Reading a minibinder interface against a Streptomyces carbohydrate-binding module

The target is a Streptomyces protein annotated as containing a glycosyl hydrolase family 98 putative carbohydrate-binding module, and the sequence used here may be one domain of it. The site spans several strands and neighbouring loops, mixing aromatic rings with acidic side chains.

Target sequence: MTTLTPIKEEQSSLDIGPQTVNLKSHPLTMYSPCSETTWQLDRKYTSFTAQYGVTDDWDKVPEQFTIWVDGTERLHATKDAGNTPGKVTLDVSNALRITLQTWPCYPYDPGLAVWIDPVLTAK

The starting minibinder, 69 residues long: SSPEEEVEMIYRGLLRRLGFNGSEEAFLRLFFREVMRLLARAPRSERREIYRAARRAWRRYRALKKARQ

Structure prediction before any mutation:
């Protein structure tokens, strides 16, 4: 997934690299203070998997993590500092588009929202 | 009422109580708290529009606050 170019990026772009969530380092993540990013899937994939959480320096209101697949909400979860990363597995075998969102965008305090080991599995 | 109308009511209610003289940080903490309450009770089909409406309201707040400088 990190090698795919998004078709739409709002709020900010996702950066790619290592991040620490709940005291564990993860070498492959997509992260930002907040974002809403869309990829074109074109029915080429069977599943999407990821973990999700916020960095340990998160000092803001809890962040919401939302996934829409072809406009249907498939994940809606909340994470705060020190929480165990969430896990999500989605069947996307007939999906055209996926959108990953973290909200809110709160600029006054540190912390990053993180998608951990995001993987789209090809057909 | 529509998701946009509900977010607008939250925004205007807070703006009447706090005005532009307080800190943006204090306004946003209260605003995001109220929007989170709306998201928790809203049908999932409405959440995306709630997020978009909240983003538009925050942009307006910052633009109006800057114009008053």
């Amino acid at each position: 997934m990190t090698t795919l170019t998004p078709i739409k990026e709002e709020q900010s772009s996702l950066d790619i690299g290592p991040q620490t969530v709940n005291l564990k380092s993860h070498p492959l993540t997509m992260y930002s203070p907040c974002s809403e990013t869309t990829w074109q899937l074109d029915r080429k994939y069977t599943s999407f998997t990821a973990q999700y959480g916020v960095t340990d320096d998160w000092d803001k209101v809890p962040e919401q993590f939302t996934i829409w697949v072809d406009g249907t909400e498939r994940l809606h979860a909340t994470k705060d500092a020190g929480n165990t990363p969430g896990k999500v597995t989605l069947d996307v075998s007939n999906a055209l588009r996926i959108t990953l969102q973290t909200w809110p965008c709160y600029p006054y305090d540190p912390g990053l929202a993180v998608w951990i080991d995001p993987v789209l599995t090809a057909k | 009422s529509s998701p946009e109308e509900e977010v607008e009511m939250i925004y205007r209610g807070l703006l009447r109580r706090l005005g532009f003289n307080g800190s943006e940080e204090a306004f946003l903490r209260l605003f995001f708290r109220e929007v989170m309450r709306l998201l928790a009770r809203a049908p999932r089909s409405e959440r995306r529009e709630i997020y978009r409406a909240a983003r538009r309201a925050w942009r307006r707040y910052r633009a109006l606050k800057k114009a008053r400088q």

The target's strands contribute W68, H76 and W103, along with the acids E10, E36 and E73. Its loops add V61, P62 and the stretch from P104 to D109. The binder meets this surface with helices 2 and 3.

All structures and binding effects described here are predicted by computer; none was measured in a laboratory. Each mutant is made from the incumbent, the best design so far, and compared with it. Substitutions are always in the binder.

What happens with R to E at position 52, in helix 3?

Result: The predicted effect is strongly negative. R52 only grazes the target's E36, yet the mutant cannot be placed on the target with confidence. A likely reason is that the substitution sets a negative charge beside an acidic patch.

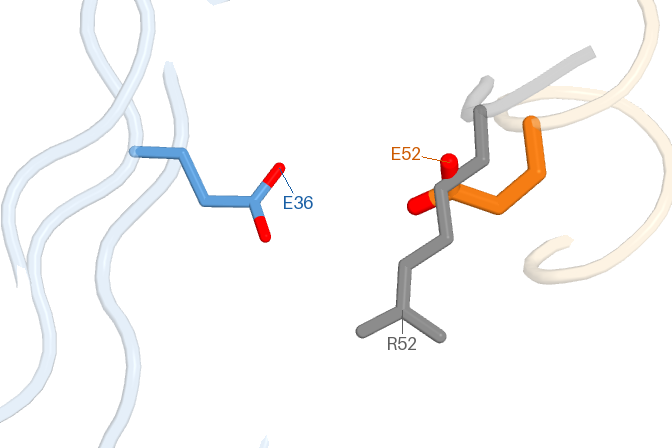
R to E at position 52 near target E36, with the old side chain gray, the new one orange and the target blue. Here and below, any dashes link polar atoms that lie close in one sampled model; the text follows the consensus of the predictions, so the two can differ.

How does the binder fare with F to Y at position 32 and R to E at position 48?

Result: It underperforms badly in silico. In helix 2, F32 rests against target W103, P104 and Y106, while R48 in helix 3 forms a salt bridge with target E36 and lies against W68. No reliable complex emerges. Burying a hydroxyl and reversing a charge could each be costly.

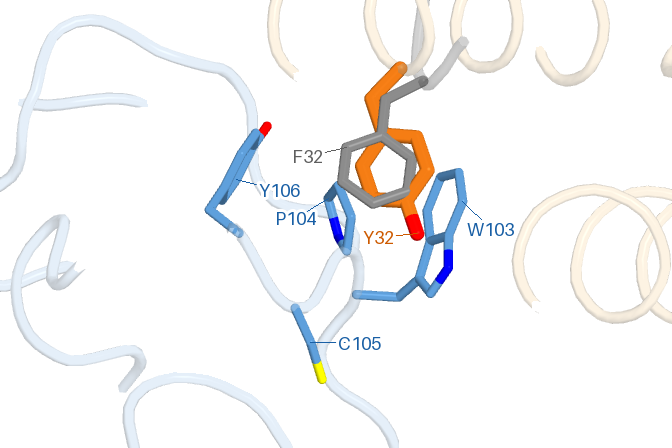
F to Y at position 32, with target W103, P104, C105 and Y106.

What about F to G at position 32 with L to A at position 39?

Result: The modelled interface deteriorates sharply. Both original helix 2 side chains touch the target's W103, and the mutant's placement is uncertain. Shrinking them probably uncovers that ring, and glycine may also loosen the helix.

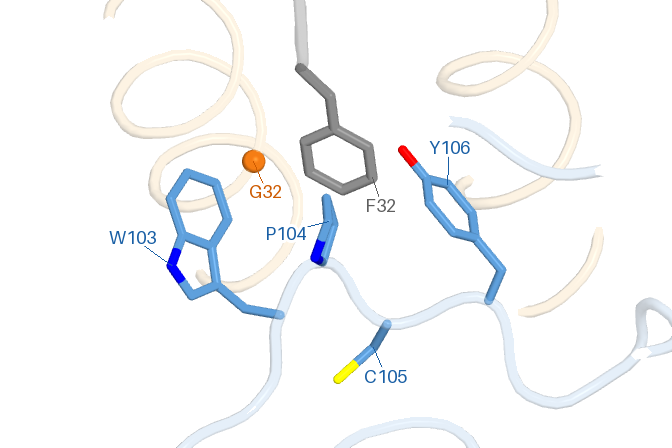
F to G at position 32, with target W103, P104, C105 and Y106.

What follows from R to N at position 52 and R to G at position 55?

Result: The predicted effect is negative. R55 pairs with target E10 and leans on Q11, while R52 lies at the edge of target E36. The mutant has no dependable binding geometry, plausibly because helix 3 loses positive charge facing these acids.

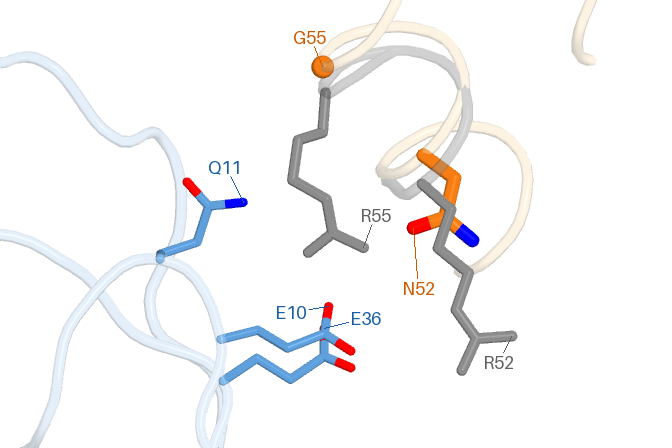
R to G at position 55 and R to N at position 52, with target E10, Q11 and E36.

How do R to Y at position 29 and F to W at position 32 compare with the incumbent?

Result: This mutant underperforms in silico by a wide margin. R29, in helix 2, hydrogen bonds to target Y106 and forms a salt bridge with D109. Tyrosine cannot supply that charge, and tryptophan may crowd the space F32 fills, though there is no trustworthy structure to check.

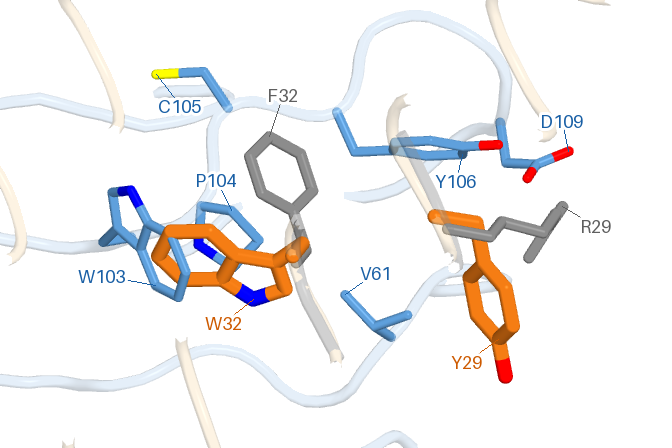
F to W at position 32 and R to Y at position 29, overlaid on the earlier pose near target W103, Y106 and D109.

What does R to Q at position 59 do?

Result: The predicted effect is neutral, and the incumbent stays. R59, in helix 3, only brushes target Q11, and glutamine makes no lasting contact. This arginine appears to lie outside the working interface.

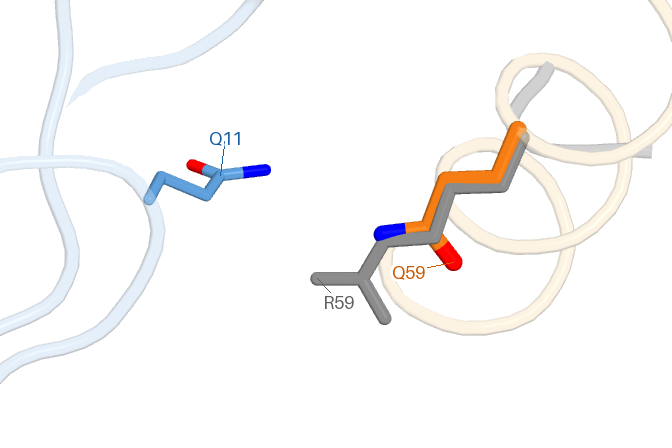
R to Q at position 59, with target Q11.

What comes of F to V at position 32 with L to N at position 39?

Result: The modelled interface deteriorates severely. The incumbent covers target W103 with both side chains, whereas the mutant finds no convincing fit. Valine is hydrophobic but short, and asparagine is polar, so presumably the pair covers a broad ring poorly.

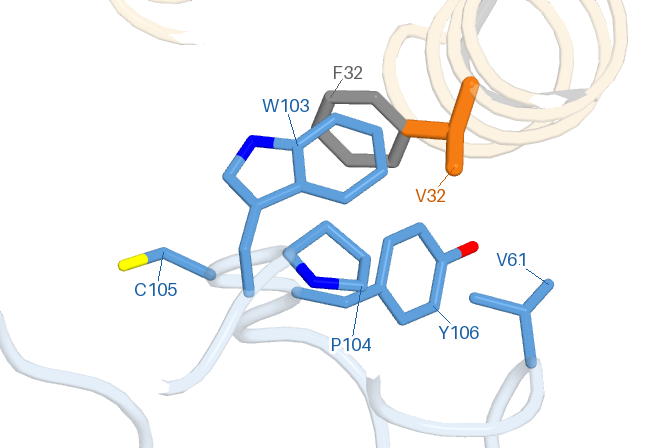
F to V at position 32, overlaid on the earlier pose near target V61, W103, P104 and Y106.

And E to H at position 25 with L to M at position 39?

Result: The predicted effect is strongly negative. E25, in helix 2, lies against target Y108 and has a backbone hydrogen bond with Y106, but sits near the like-charged D109. Removing that charge might seem helpful, and methionine is a mild replacement for L39 on target W103. The contacts do not explain why the mutant lacks a reliable placement.

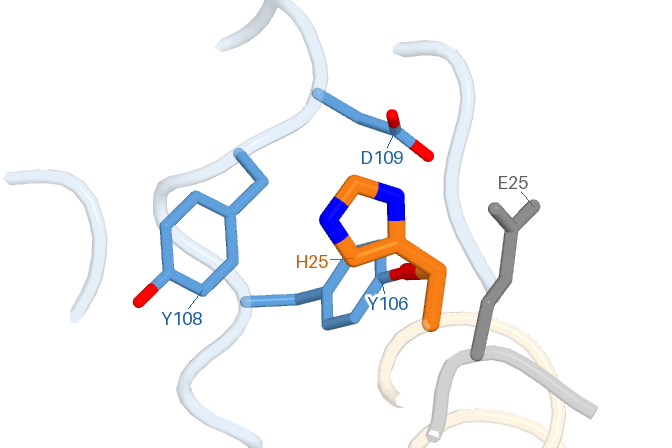
E to H at position 25, with target Y106, Y108 and D109.

What is the effect of L to R at position 28?

Result: The mutant heavily underperforms in silico. L28, in helix 2, sits against target Y106, and with arginine the complex is no longer modelled confidently. A long, charged side chain seems to fit poorly against this aromatic loop.

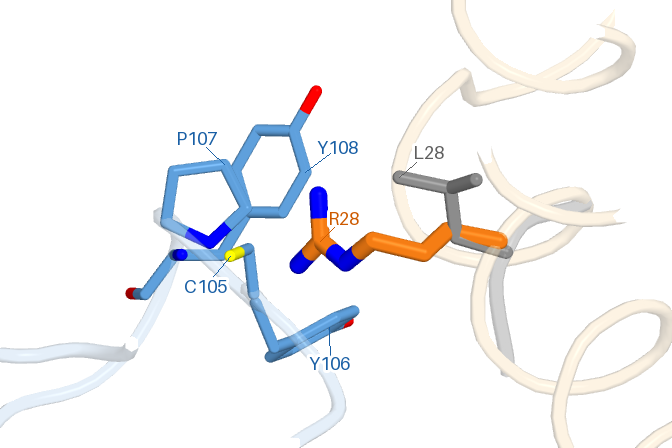
L to R at position 28, overlaid on the earlier pose near target Y106, P107 and Y108.

How does R to M at position 29 turn out?

Result: The modelled interface deteriorates greatly, leaving no dependable arrangement. Methionine keeps much of arginine's greasy length but cannot reproduce its hydrogen bond to target Y106 or its salt bridge with D109. As the only substitution, it suggests that arginine's charged tip matters here.

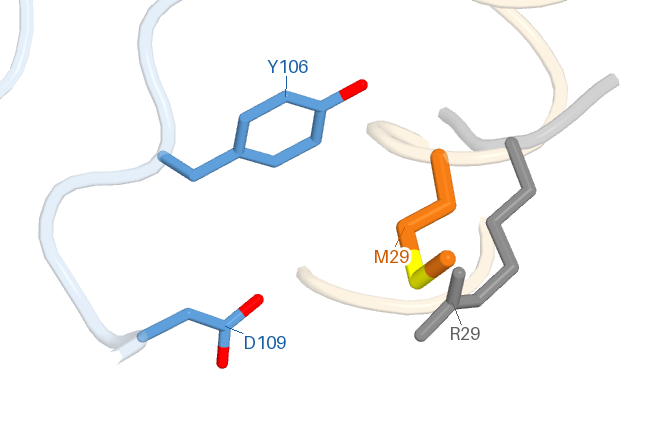
R to M at position 29, with target Y106 and D109.

What happens with K to L at position 65?

Result: The predicted effect is positive, and this mutant becomes the incumbent. Neither side chain, late in helix 3, holds a contact with the target, so the interface offers no explanation. Leucine may stabilize the binder's own helix.

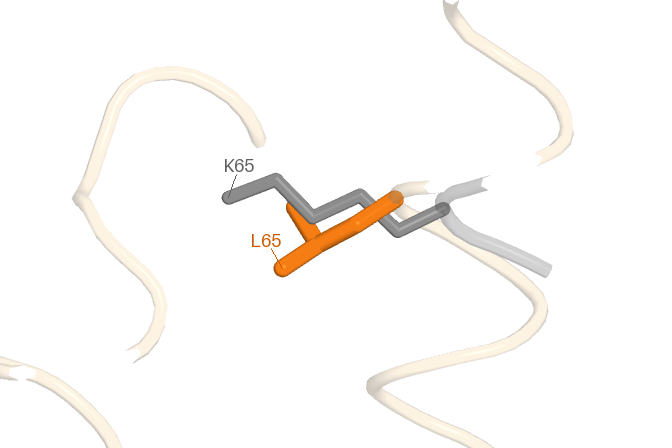
K to L at position 65, with no target residue close enough to draw.

What about L to A at position 28 with M to Q at position 36?

Result: The mutant outperforms the incumbent in silico, and both substitutions are carried forward. A28 still touches target Y106 but gives up leucine's contact with Y108. Further along helix 2, M36 had rested on target P62 and Q64, whereas Q36 hydrogen bonds to the P62 backbone.

Elsewhere, the binder's R29 reaches target V61 and the backbone of D59, its A54 meets target W103, and its W58 leaves target C105. An amide suits an exposed loop backbone, and alanine may let the helix settle differently, but neither substitution can be credited alone.

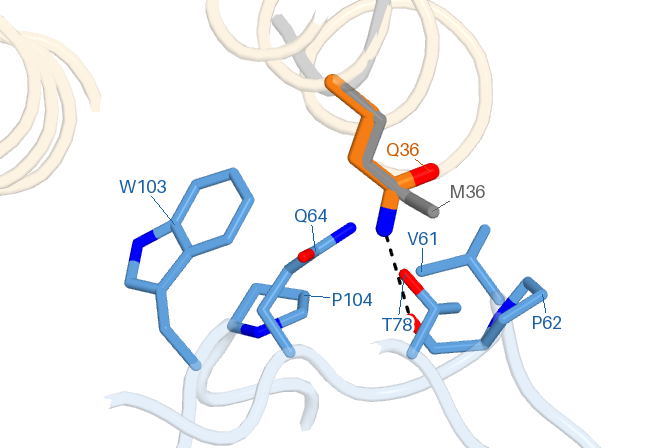
M to Q at position 36, with target V61, P62, Q64 and W103.

What follows from Q to H at position 36 and R to Q at position 44?

Result: The predicted effect is strongly negative. Q36 bonds to the target's P62 backbone, and R44 in helix 3 forms a salt bridge with target E73. The mutant's position is unresolved. Histidine may miss the geometry of the first interaction, while glutamine lacks the charge for the second.

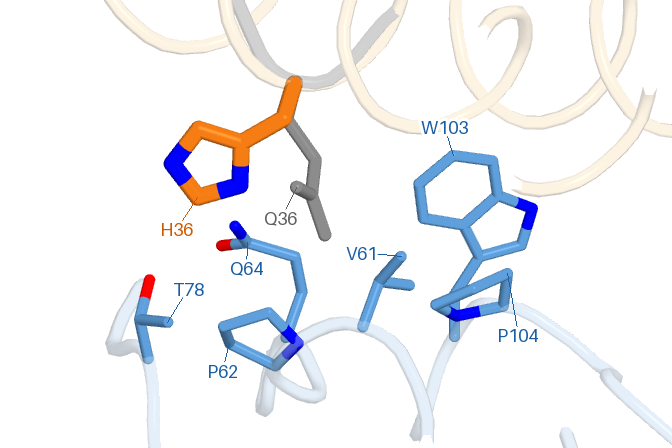
Q to H at position 36, overlaid on the earlier pose near target V61, P62, Q64 and W103.

How does the binder fare with E to K at position 24 and R to Q at position 55?

Result: The modelled interface deteriorates sharply. In helix 2, K24 stays against target Y108 but loses glutamate's hydrogen bond to it. R55 had salt bridges with target E10 and E36 and hydrogen bonds to Q11 and Q101; its replacement bonds to and rests on target W103 instead.

The binder's R47 and Y51 also lose contacts with target H76. A new salt bridge from R29 to target D59 apparently does not compensate for the weaker anchoring predicted along helix 3.

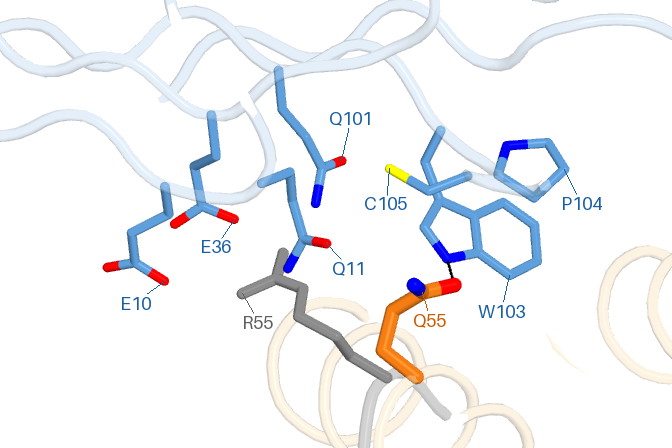
R to Q at position 55, with target E10, Q11, E36, Q101 and W103.

What do E to D at position 24 and Y to F at position 51 do?

Result: The mutant performs about level in silico, so the incumbent stays. D24 preserves both the hydrogen bond and the packing with target Y108. In helix 3, F51 keeps tyrosine's contacts with target W68, Q101 and W103 but loses those with Q64 and H76. The ring may matter more than the hydroxyl, although gains elsewhere, such as Q36 meeting target W103, could mask a cost.

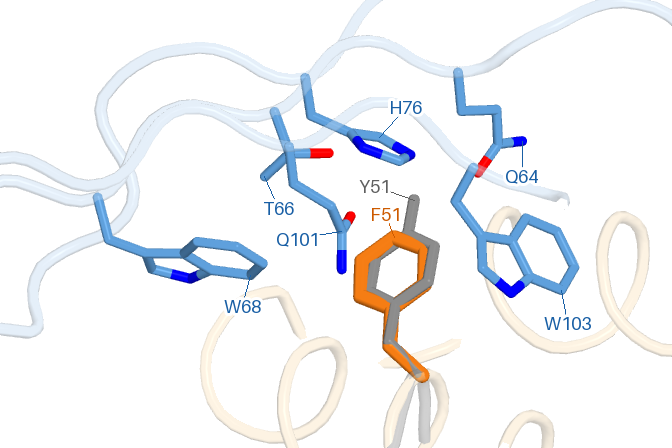
Y to F at position 51, with target Q64, W68, H76, Q101 and W103.

What comes of F to G at position 32 with Q to M at position 36?

Result: The predicted effect is strongly negative, with no credible complex. The incumbent's F32 nestles among target V61, W103, P104 and Y106. Glycine presumably leaves that space empty, and methionine cannot donate glutamine's hydrogen bond to target P62.

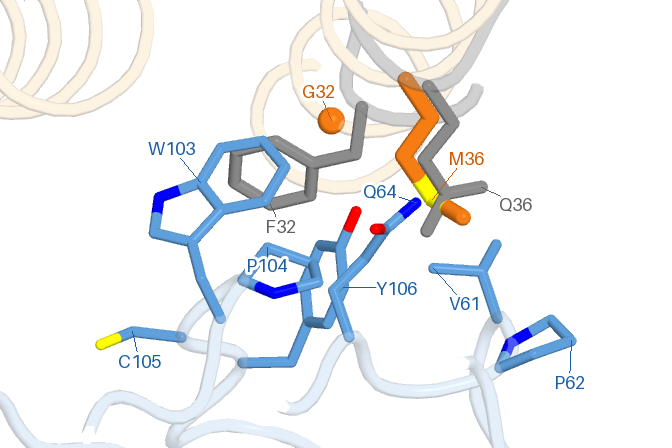
Q to M at position 36 and F to G at position 32, with target V61, P62, W103 and Y106.

And E to A at position 25 with F to G at position 32?

Result: This pair underperforms drastically in silico and cannot be positioned reliably. Trimming E25 away from target Y108 while removing the F32 ring probably strips too much packing from the same target loop.

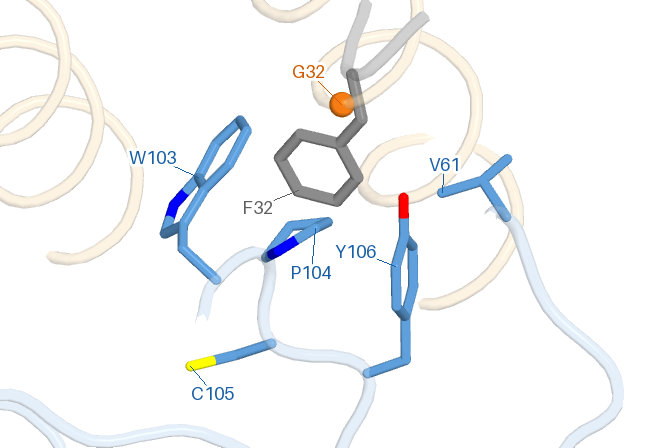
F to G at position 32, with target V61, W103, P104 and Y106.

How about F to G at position 32 with Q to V at position 36?

Result: The modelled interface deteriorates. G32 scarcely reaches target V61, W103 and Y106, while V36 trades the hydrogen bond to target P62 for packing on V61 and Q64. The binder's R48 also loses its salt bridge with target E36. The decline is smaller than in the other mutants with G32, perhaps because valine's packing partly compensates.

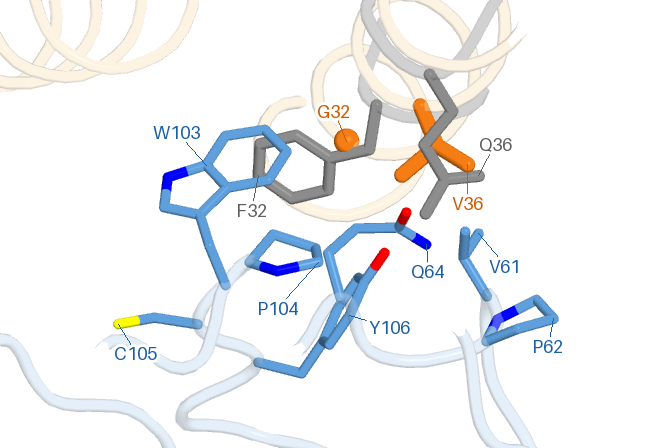
Q to V at position 36 and F to G at position 32, with target V61, P62, Q64 and W103.

What is the effect of E to S at position 24 with R to V at position 33?

Result: The modelled interface improves, and this mutant becomes the incumbent. S24 retains the hydrogen bond to target Y108 without glutamate's packing. In the same helix, R33 had rested on target V61, which valine only skims.

Meanwhile, E25 gains a hydrogen bond to target Y106, A28 reaches target Y108, and Y51 exchanges packing on target Q64 for a hydrogen bond. The smaller side chains may let their neighbours fit better, though their separate shares are unknown.

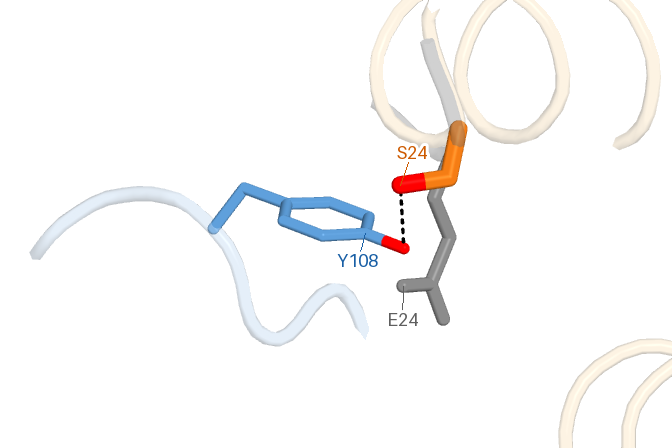
E to S at position 24, with target Y108.

That mutant is the best design overall, and it far outperforms the start in silico, with a confidently predicted interface. It carries E to S at position 24, L to A at position 28, R to V at position 33, M to Q at position 36 and K to L at position 65.

Final sequence: SSPEEEVEMIYRGLLRRLGFNGSSEAFARLFFVEVQRLLARAPRSERREIYRAARRAWRRYRALLKARQ

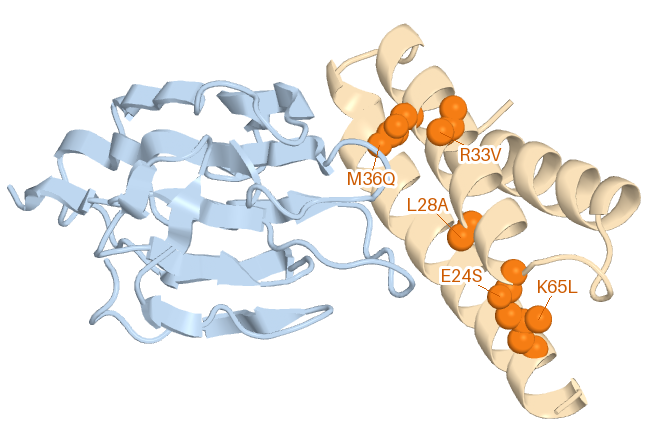
The whole final complex, with the target pale blue, the binder pale orange and side chains that differ from the start as orange spheres.

What does this target want from a binder? On helix 2, the predictions favor arginine at position 29, engaging target Y106 and D109, and phenylalanine at 32, against target W103, P104 and Y106. Every mutant replacing F32 underperforms, although each also carries another substitution. Around these, the favored combination has a small hydrogen-bonding residue at 24 for target Y108, glutamate retained at 25, alanine at 28, glutamine at 36 for the target's P62 backbone, and leucine retained at 39.

On helix 3, the predictions favor an aromatic ring at 51 against target W68 and W103, with arginines facing the target's acids: 44 and 47 toward E73, 48 toward E36, and 55 toward E10 and E36. Position 59 tolerates glutamine, and leucine is preferred to lysine at 65, away from the interface. The predictions argue against arginine at 28, losing the charged tip at 29 and an acid at 52. With less certainty, because the evidence comes from paired substitutions, they also argue against changing the ring at 32 or removing positive charge at 44, 48 or 55.